# Shaping a nanobody interface against a TIGR04540 family protein

The starting design was a 126-residue nanobody (VHH), positioned against helices and an adjoining loop of a TIGR04540 family protein from Lachnospiraceae. The target sequence may represent one domain of that protein.

Target sequence: MKYRTYCKNQRDVAFVINGIIDKYWCGKLSEKEMKEDILTLYENNKEKLFKDGQFTKIIQQQCGKKRINVISQILKNKLEKLE

Starting design: QVQLVESGGGSVQAGGSLRLSCAASGNIDSLNSMGWFRQAPGKEREGVAALNRGNGLTYYADSVKGRFTVSLDNAKNTVYLQMNSLKPEDTALYYCAAGTGIIVSSNFKVSGFDYWGQGTQVTVSA

Predicted structure:
């Protein structure tokens, strides 16, 4: 169920990211579905995810390096020019 | 503590190549991003090229894309900047930088990096 595409704060975004990635890792989402959900979350919440060309410290801490690196790959082309 | 030591700077004619090296030592396991900045006289320090150590993605300023290549040798904990087709505009003091943040964009900033080398001069004559 798609409960939220717009999140209240950085911790809420991190919670949604973790749910998406964990469902993919346990086989409950296809790679295509996982990528689509991450792209939608990015488009609706990008100012909560990034600062100075990097993930925010809260997102990095809450999601962990492994999930963040997956997201970085999915978003590579979207993020190349991010301020 | 992390220490960064640059080498490989020098003088070269336009069109030439140089390869910069930056050896990292100390508590380097926490470093997630490494790269290069430069500062020309009278200008602000700007990002040149950087990489994410965890997934190998690389990021380049538009002014150097296609000419410069950043790479990492994990065995030596050394990041390189291969600079080809050098232009007089590339003349600057080049700094190695590293940090715990995870870089995602070619628009990376000085504020995103925690550790810095002393810099190595690159001079490109017409």

All structures and binding outcomes described here were computed rather than measured. Residues are numbered sequentially along each chain, without an antibody numbering scheme.

Of the nanobody's three binding loops, CDR3 supplied most of the interface. Its I102, V104 and S105 formed backbone hydrogen bonds with target loop residues F55 and G53, while I102 and V104 lay against a largely hydrophobic surface that included target F50, F55, I68 and L79. CDR2 followed the helical face bearing target N69, S72, Q73 and K76. In CDR1, N32 formed a hydrogen bond with target K65. This design was the first running best, and each variant was built on the running best of the moment.

## 1. N32S

The CDR1 edit N32S gave a predicted loss in binding and was discarded. Serine still formed a hydrogen bond with target K65, but two bonds in CDR3 disappeared, from binder T100 to target Q60 and from binder S105 to target G53. The shorter side chain may have changed how the nanobody sat, even though its own contact survived.

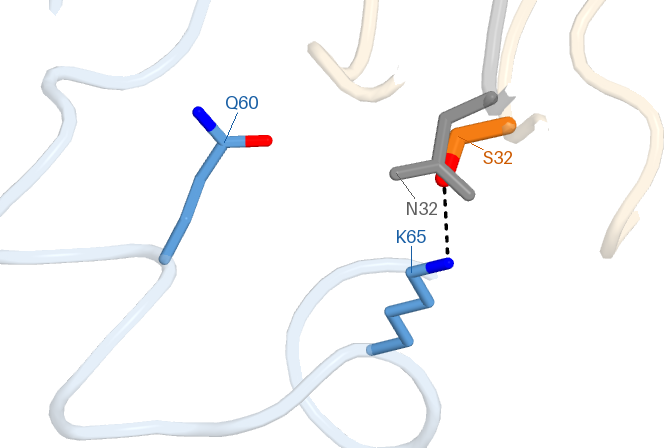
N32S near target Q60 and K65, with the old side chain gray, the new one orange and target residues blue. The close-ups each come from a single predicted structure, whose polar contacts are dashed; the text counts only contacts that most of the models share.

## 2. I103L/S105Q

The CDR3 variant I103L/S105Q was predicted to enhance affinity and became the running best. Leucine rested against target Q54, which isoleucine had only grazed. Glutamine kept the backbone bond to target G53 and packed against L79 in place of G53 and L82. Binder N55 also gained a hydrogen bond to target S72, and binder Y59 met K76, although binder N52 lost its bond to N69. Better packing may explain the gain, but neither edit could be credited alone.

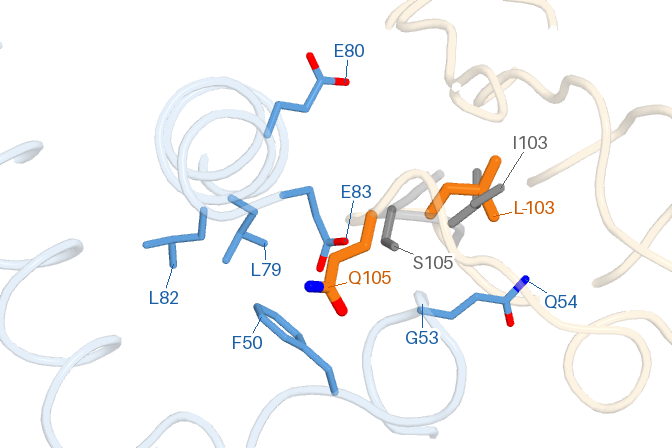
I103L/S105Q with target G53, Q54, L79 and L82 among the surrounding residues.

## 3. F108V

F108V, in CDR3, severely impaired modelled binding and was rejected. Phenylalanine had only brushed target D52 and G53, and valine made no lasting contact. Binder Q105, however, lost its backbone bond to target G53. The aromatic ring may therefore have supported the shape of CDR3.

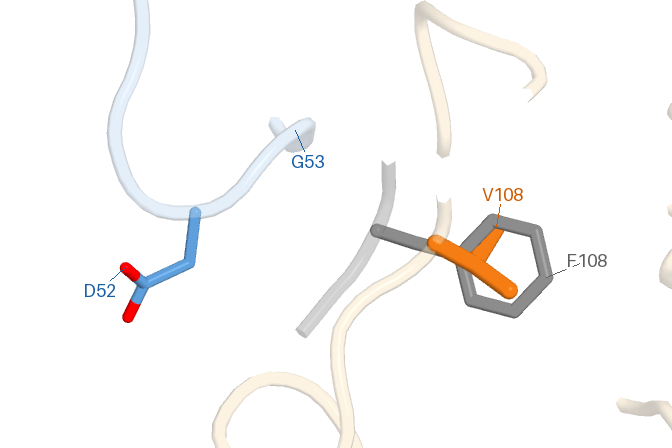
F108V beside target D52 and G53.

## 4. N32P

With N32P in CDR1, predicted binding deteriorated relative to the running best, so asparagine stayed. Proline has no polar side-chain group, and the hydrogen bond to target K65 vanished. As with serine, binder T100 also lost its bond to target Q60, suggesting that both replacements disturbed the neighboring CDR3.

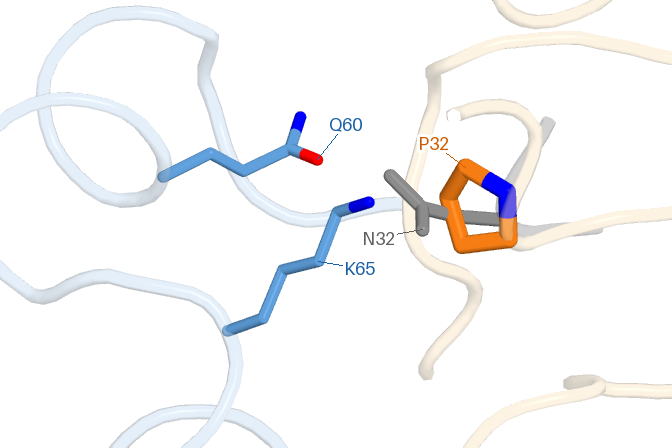
N32P near target Q60 and K65.

## 5. F113L

After the CDR3 edit F113L, the expected affinity was much lower, and the edit was dropped. Phenylalanine had made only marginal contact with target Q54. The variant could not be placed reliably on the target, so its contacts offered no explanation, although a structural role for the ring was plausible.

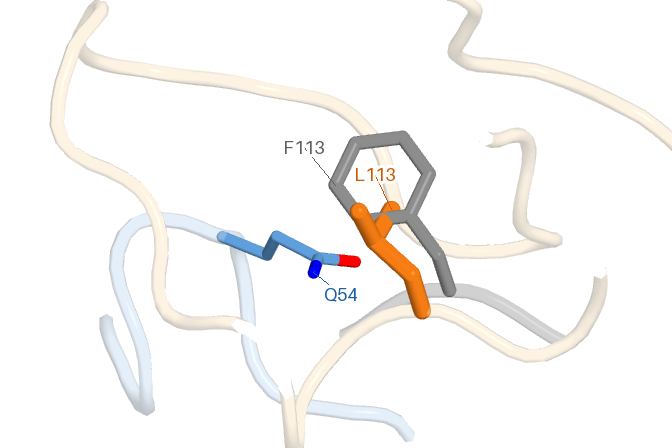
F113L with target Q54.

## 6. G101L

G101L, in CDR3, brought a predicted gain in binding and was carried forward. Glycine had scarcely reached target Q54 and Q60. Leucine packed against target Q54 and K57, and its backbone bonded to Q54. That glutamine also gained a hydrogen bond from binder S33 while losing one from binder G112. Glutamine and lysine have methylene groups beneath their polar tips, and covering these probably suited leucine.

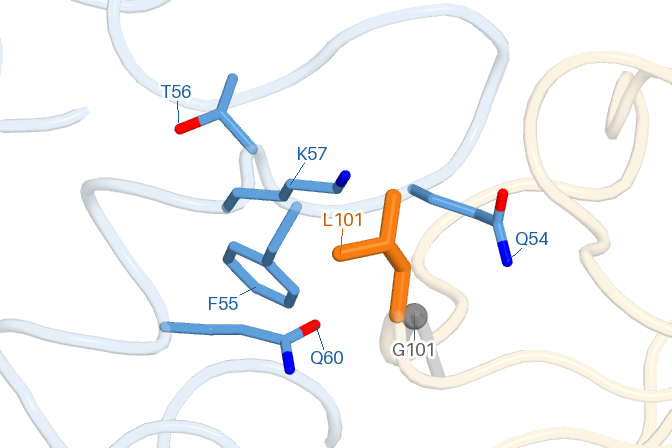
G101L alongside target Q54, K57 and Q60.

## 7. G112L

The CDR3 variant G112L was computed to reduce affinity sharply and was set aside. Glycine had been just within reach of target Q54, and leucine yielded no dependable model of the complex. The loop may have needed glycine's small size or backbone freedom, but there were no contacts to confirm this.

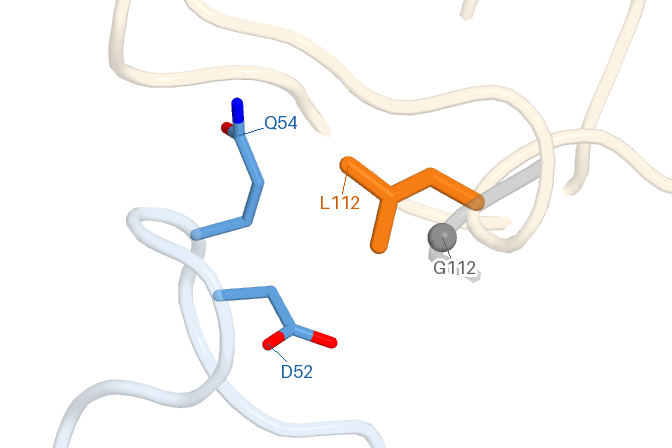
G112L with target D52 and Q54.

## 8. L101T

L101T greatly weakened predicted binding, so CDR3 kept its leucine. Threonine still touched target Q54 and K57 and formed a hydrogen bond with Q54, but the bonds to Q54 from this position's backbone and from binder S33 were gone. These modest changes did not fully explain so large a loss. A short, polar, β-branched residue may have fitted less well than leucine.

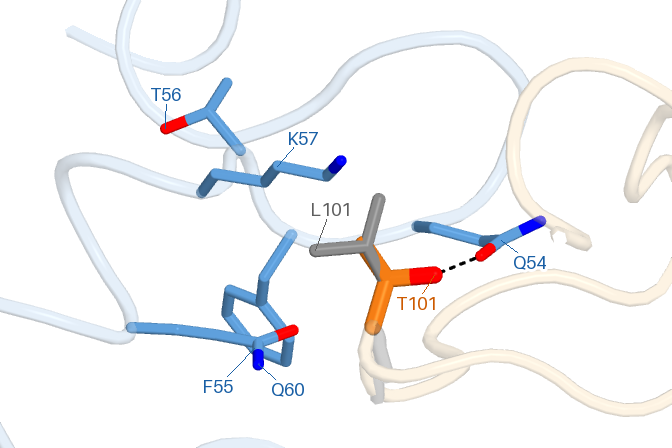
L101T alongside target Q54, K57 and Q60.

## 9. Y59W

With Y59W in CDR2, modelled binding fell far below that of the running best, and tyrosine was retained. Tyrosine had lain against target K76, whereas the tryptophan variant had no convincing bound arrangement. The larger ring may have been hard to accommodate, though the cause remained uncertain.

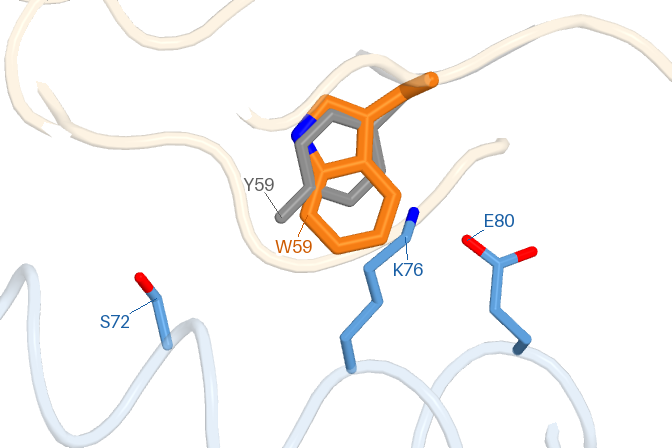
Y59W with target S72, K76 and E80.

## 10. G54L

After the CDR2 edit G54L, predicted affinity was much lower, and the variant was abandoned. Glycine had skimmed target N69, while leucine reached target K65. The adjacent binder residue, N55, lost its packing against target N69 and its hydrogen bonds to N69 and S72. The added side chain apparently made a contact at the expense of a well-placed neighbor.

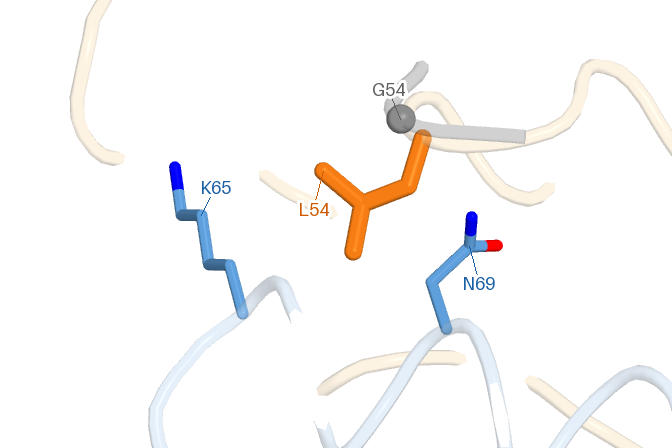
G54L near target K65 and N69.

## 11. I102W

I102W, in CDR3, produced a computed gain in binding and joined the running best. Tryptophan preserved isoleucine's backbone bonds to target F55 and Q60 and its packing against F55, Q60 and I68, then extended to target K65 and N69. Nearby, binder L101 gained contact with target Q60. The broad indole ring probably covered more of the surface between loop and helix without upsetting the backbone pairing.

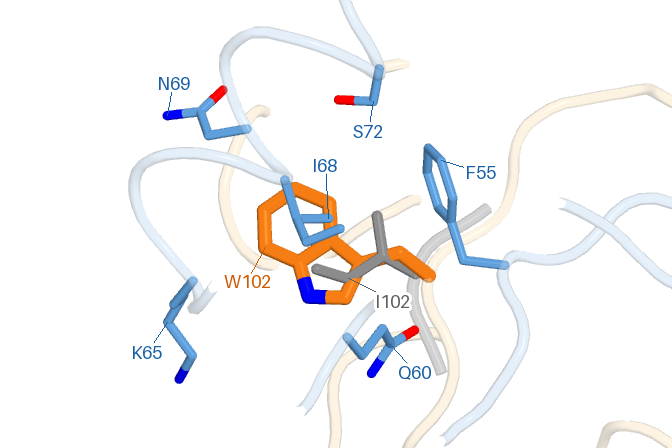
I102W among target F55, Q60, K65, I68, N69 and S72.

## 12. L103I/Q105F

The CDR3 variant L103I/Q105F was predicted to enhance affinity, and both edits were kept. The restored isoleucine lay against target Q54, as leucine had. Phenylalanine retained the backbone bond to target G53 and the contact with L79, while adding packing against Y42, F50 and G53. Binder W102 also reached target S72. Placing a ring beside two aromatic target residues seemed the likelier source of the gain, although this variant did not separate the edits.

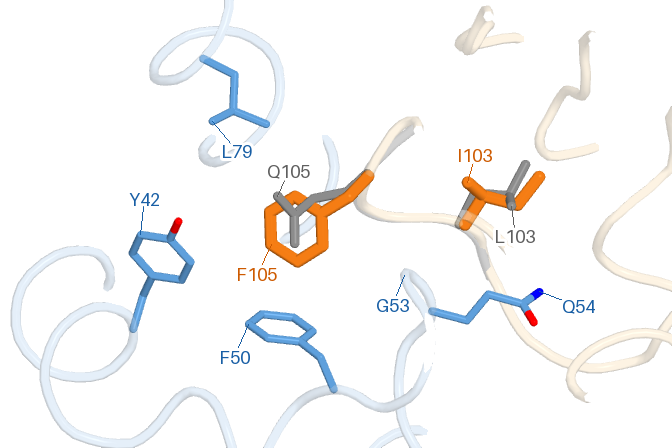
L103I/Q105F with target Y42, F50, G53, Q54 and L79.

## 13. L57F/Y59F

With L57F/Y59F in CDR2, predicted binding held roughly steady, and the running best was unchanged. Binder F57 covered target Q73 and K76 as leucine had, while F59, lacking tyrosine's hydroxyl, kept only a glancing contact with K76. Either both edits mattered little or their effects offset each other.

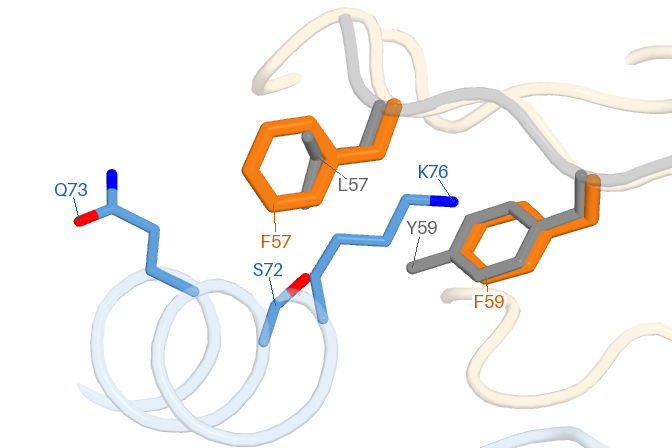
L57F/Y59F beside target S72, Q73 and K76.

## 14. F105H

After F105H in CDR3, the expected affinity was lower, and phenylalanine stayed. Histidine maintained the backbone bond to target G53 and the contact with L79, but no longer packed against Y42, F50 or G53. Its smaller, more polar ring appeared to be a poorer match for this hydrophobic patch.

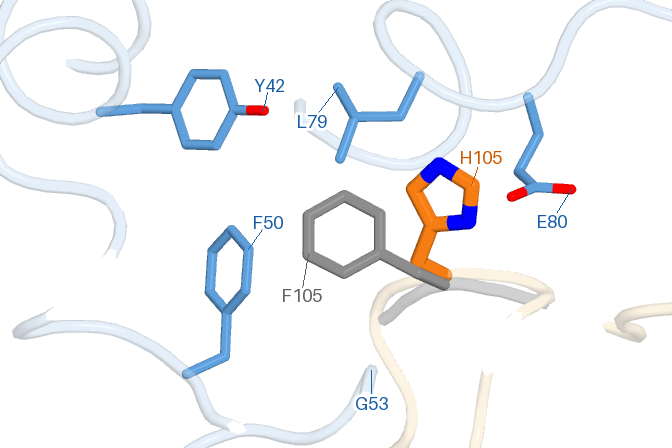
F105H near target Y42, F50, G53 and L79.

## 15. G54W/I103S

G54W/I103S, spanning CDR2 and CDR3, caused a large predicted loss in binding and was discarded. Tryptophan met target K65 where glycine had made no stable contact, and serine replaced isoleucine's packing against target Q54 with a hydrogen bond. Binder N55 lost its bond to target S72, binder Y59 left K76, and binder L101 lost its backbone bond to Q54. The disturbance of CDR2 recalled G54L, but either edit could have contributed.

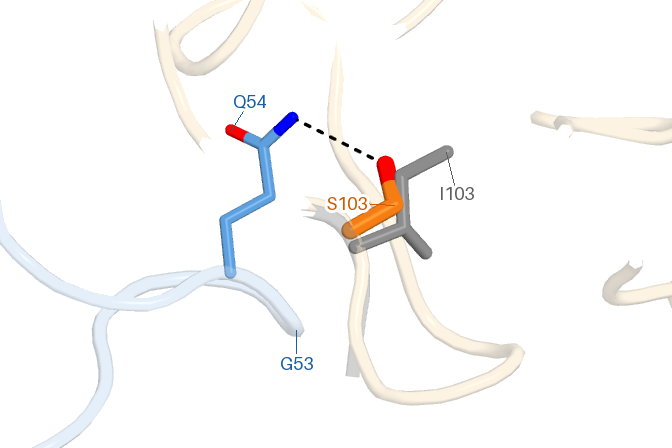
The I103S edit beside target G53 and Q54.

## 16. L101V/S111R

The CDR3 variant L101V/S111R was modelled as strongly reducing affinity and was rejected. Where serine had formed a hydrogen bond with target D52, arginine made a salt bridge and further contacts, but also brought its positive charge close to target K51. Valine still touched target Q54, yet lacked leucine's backbone bond there and its packing against K57 and Q60. Lost packing, charge repulsion or both may have outweighed the salt bridge.

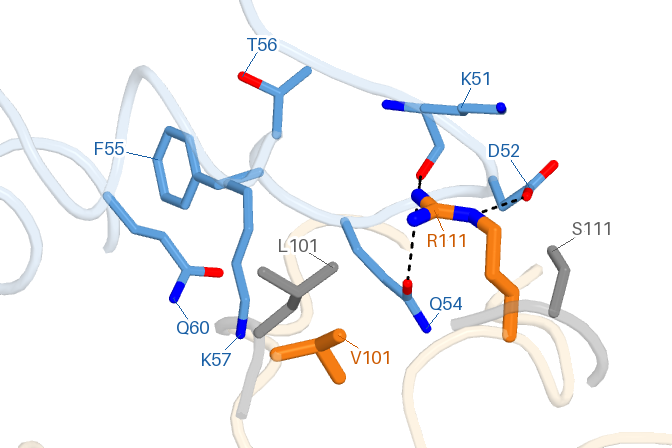
L101V/S111R with target K51, D52, Q54, K57 and Q60.

## 17. F105E

F105E, in CDR3, impaired predicted binding and was not retained. Glutamate kept the backbone bond to target G53 but gave up all of phenylalanine's packing against Y42, F50, G53 and L79. A carboxylate is costly to remove from water, and together with F105H, this result suggested a preference for a large nonpolar side chain.

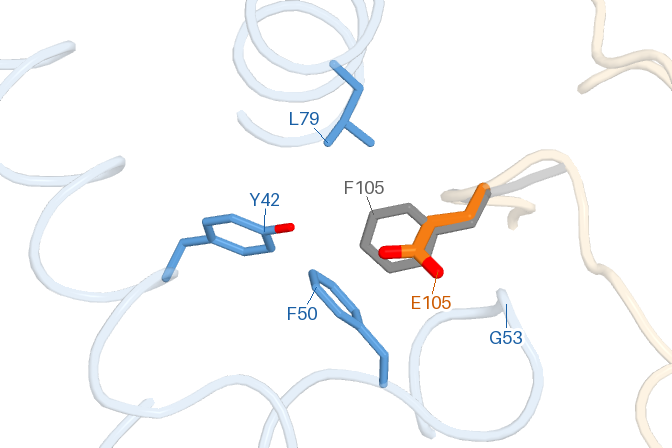
F105E near target Y42, F50, G53 and L79.

## 18. S33K/N107T

With S33K/N107T, in CDR1 and CDR3, computed binding deteriorated greatly, and the running best stood. Lysine formed a hydrogen bond with target Q54, which serine had only lightly touched, while binder L101 lost both its backbone bond and its packing there. Threonine, like the asparagine it replaced, hardly met the target. Lysine may have displaced L101 from Q54, but its effect was not isolated.

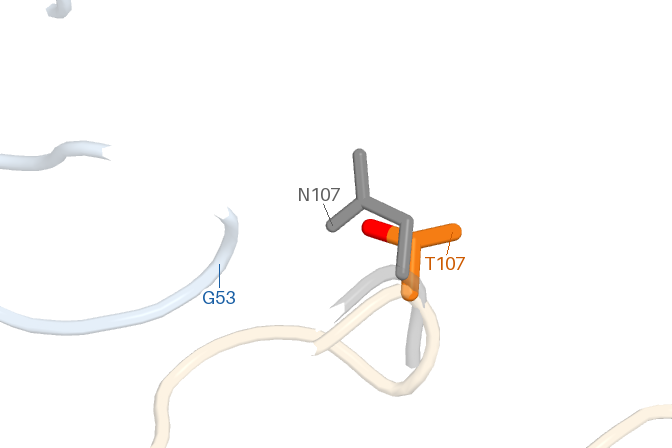
The N107T edit with target G53.

## The final design and what the target favors

The overall best was variant 12, which carried G101L/I102W/S105F relative to the start, position 103 having returned to isoleucine. Its interface was modelled with confidence, and its predicted binding was far better than that of the starting design.

Final design: QVQLVESGGGSVQAGGSLRLSCAASGNIDSLNSMGWFRQAPGKEREGVAALNRGNGLTYYADSVKGRFTVSLDNAKNTVYLQMNSLKPEDTALYYCAAGTLWIVFSNFKVSGFDYWGQGTQVTVSA

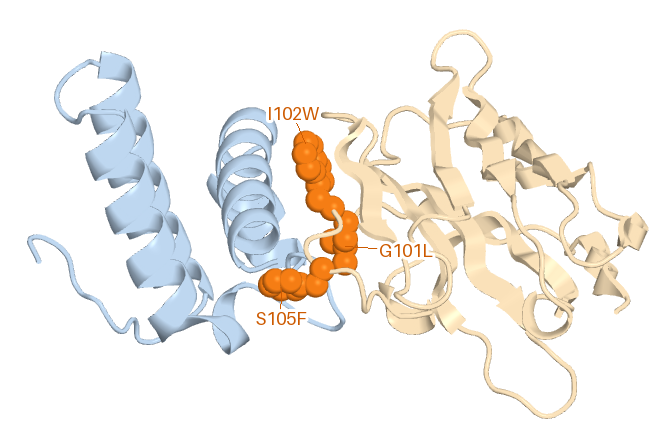
The final complex, with the target pale blue, the binder pale orange and side chains that differ from the start shown as orange spheres.

The predictions favored a CDR3 that paired its backbone with target G53 and F55 and presented large nonpolar side chains. Leucine suited binder position 101, against target Q54, K57 and Q60. Tryptophan suited position 102, spanning target F55, Q60 and the helix around I68. Phenylalanine suited position 105, against target Y42, F50 and L79. Between them, binder I103 and V104 covered the target loop, while binder K109 and S111 engaged target D52. In CDR2, polar N55 bonded to target N69 and S72, and L57 and Y59 rested on target K76.

The predictions also favored keeping binder N32, G54, F108, G112 and F113, even though they made little direct contact. They argued against bulk at those glycines, smaller residues at those phenylalanines, tryptophan at 59, threonine at 101, and histidine or glutamate at 105. Added contacts were most promising when they preserved the CDR3 backbone pairing, the hold of binder L101 on target Q54, and the hydrogen bonds of binder N55.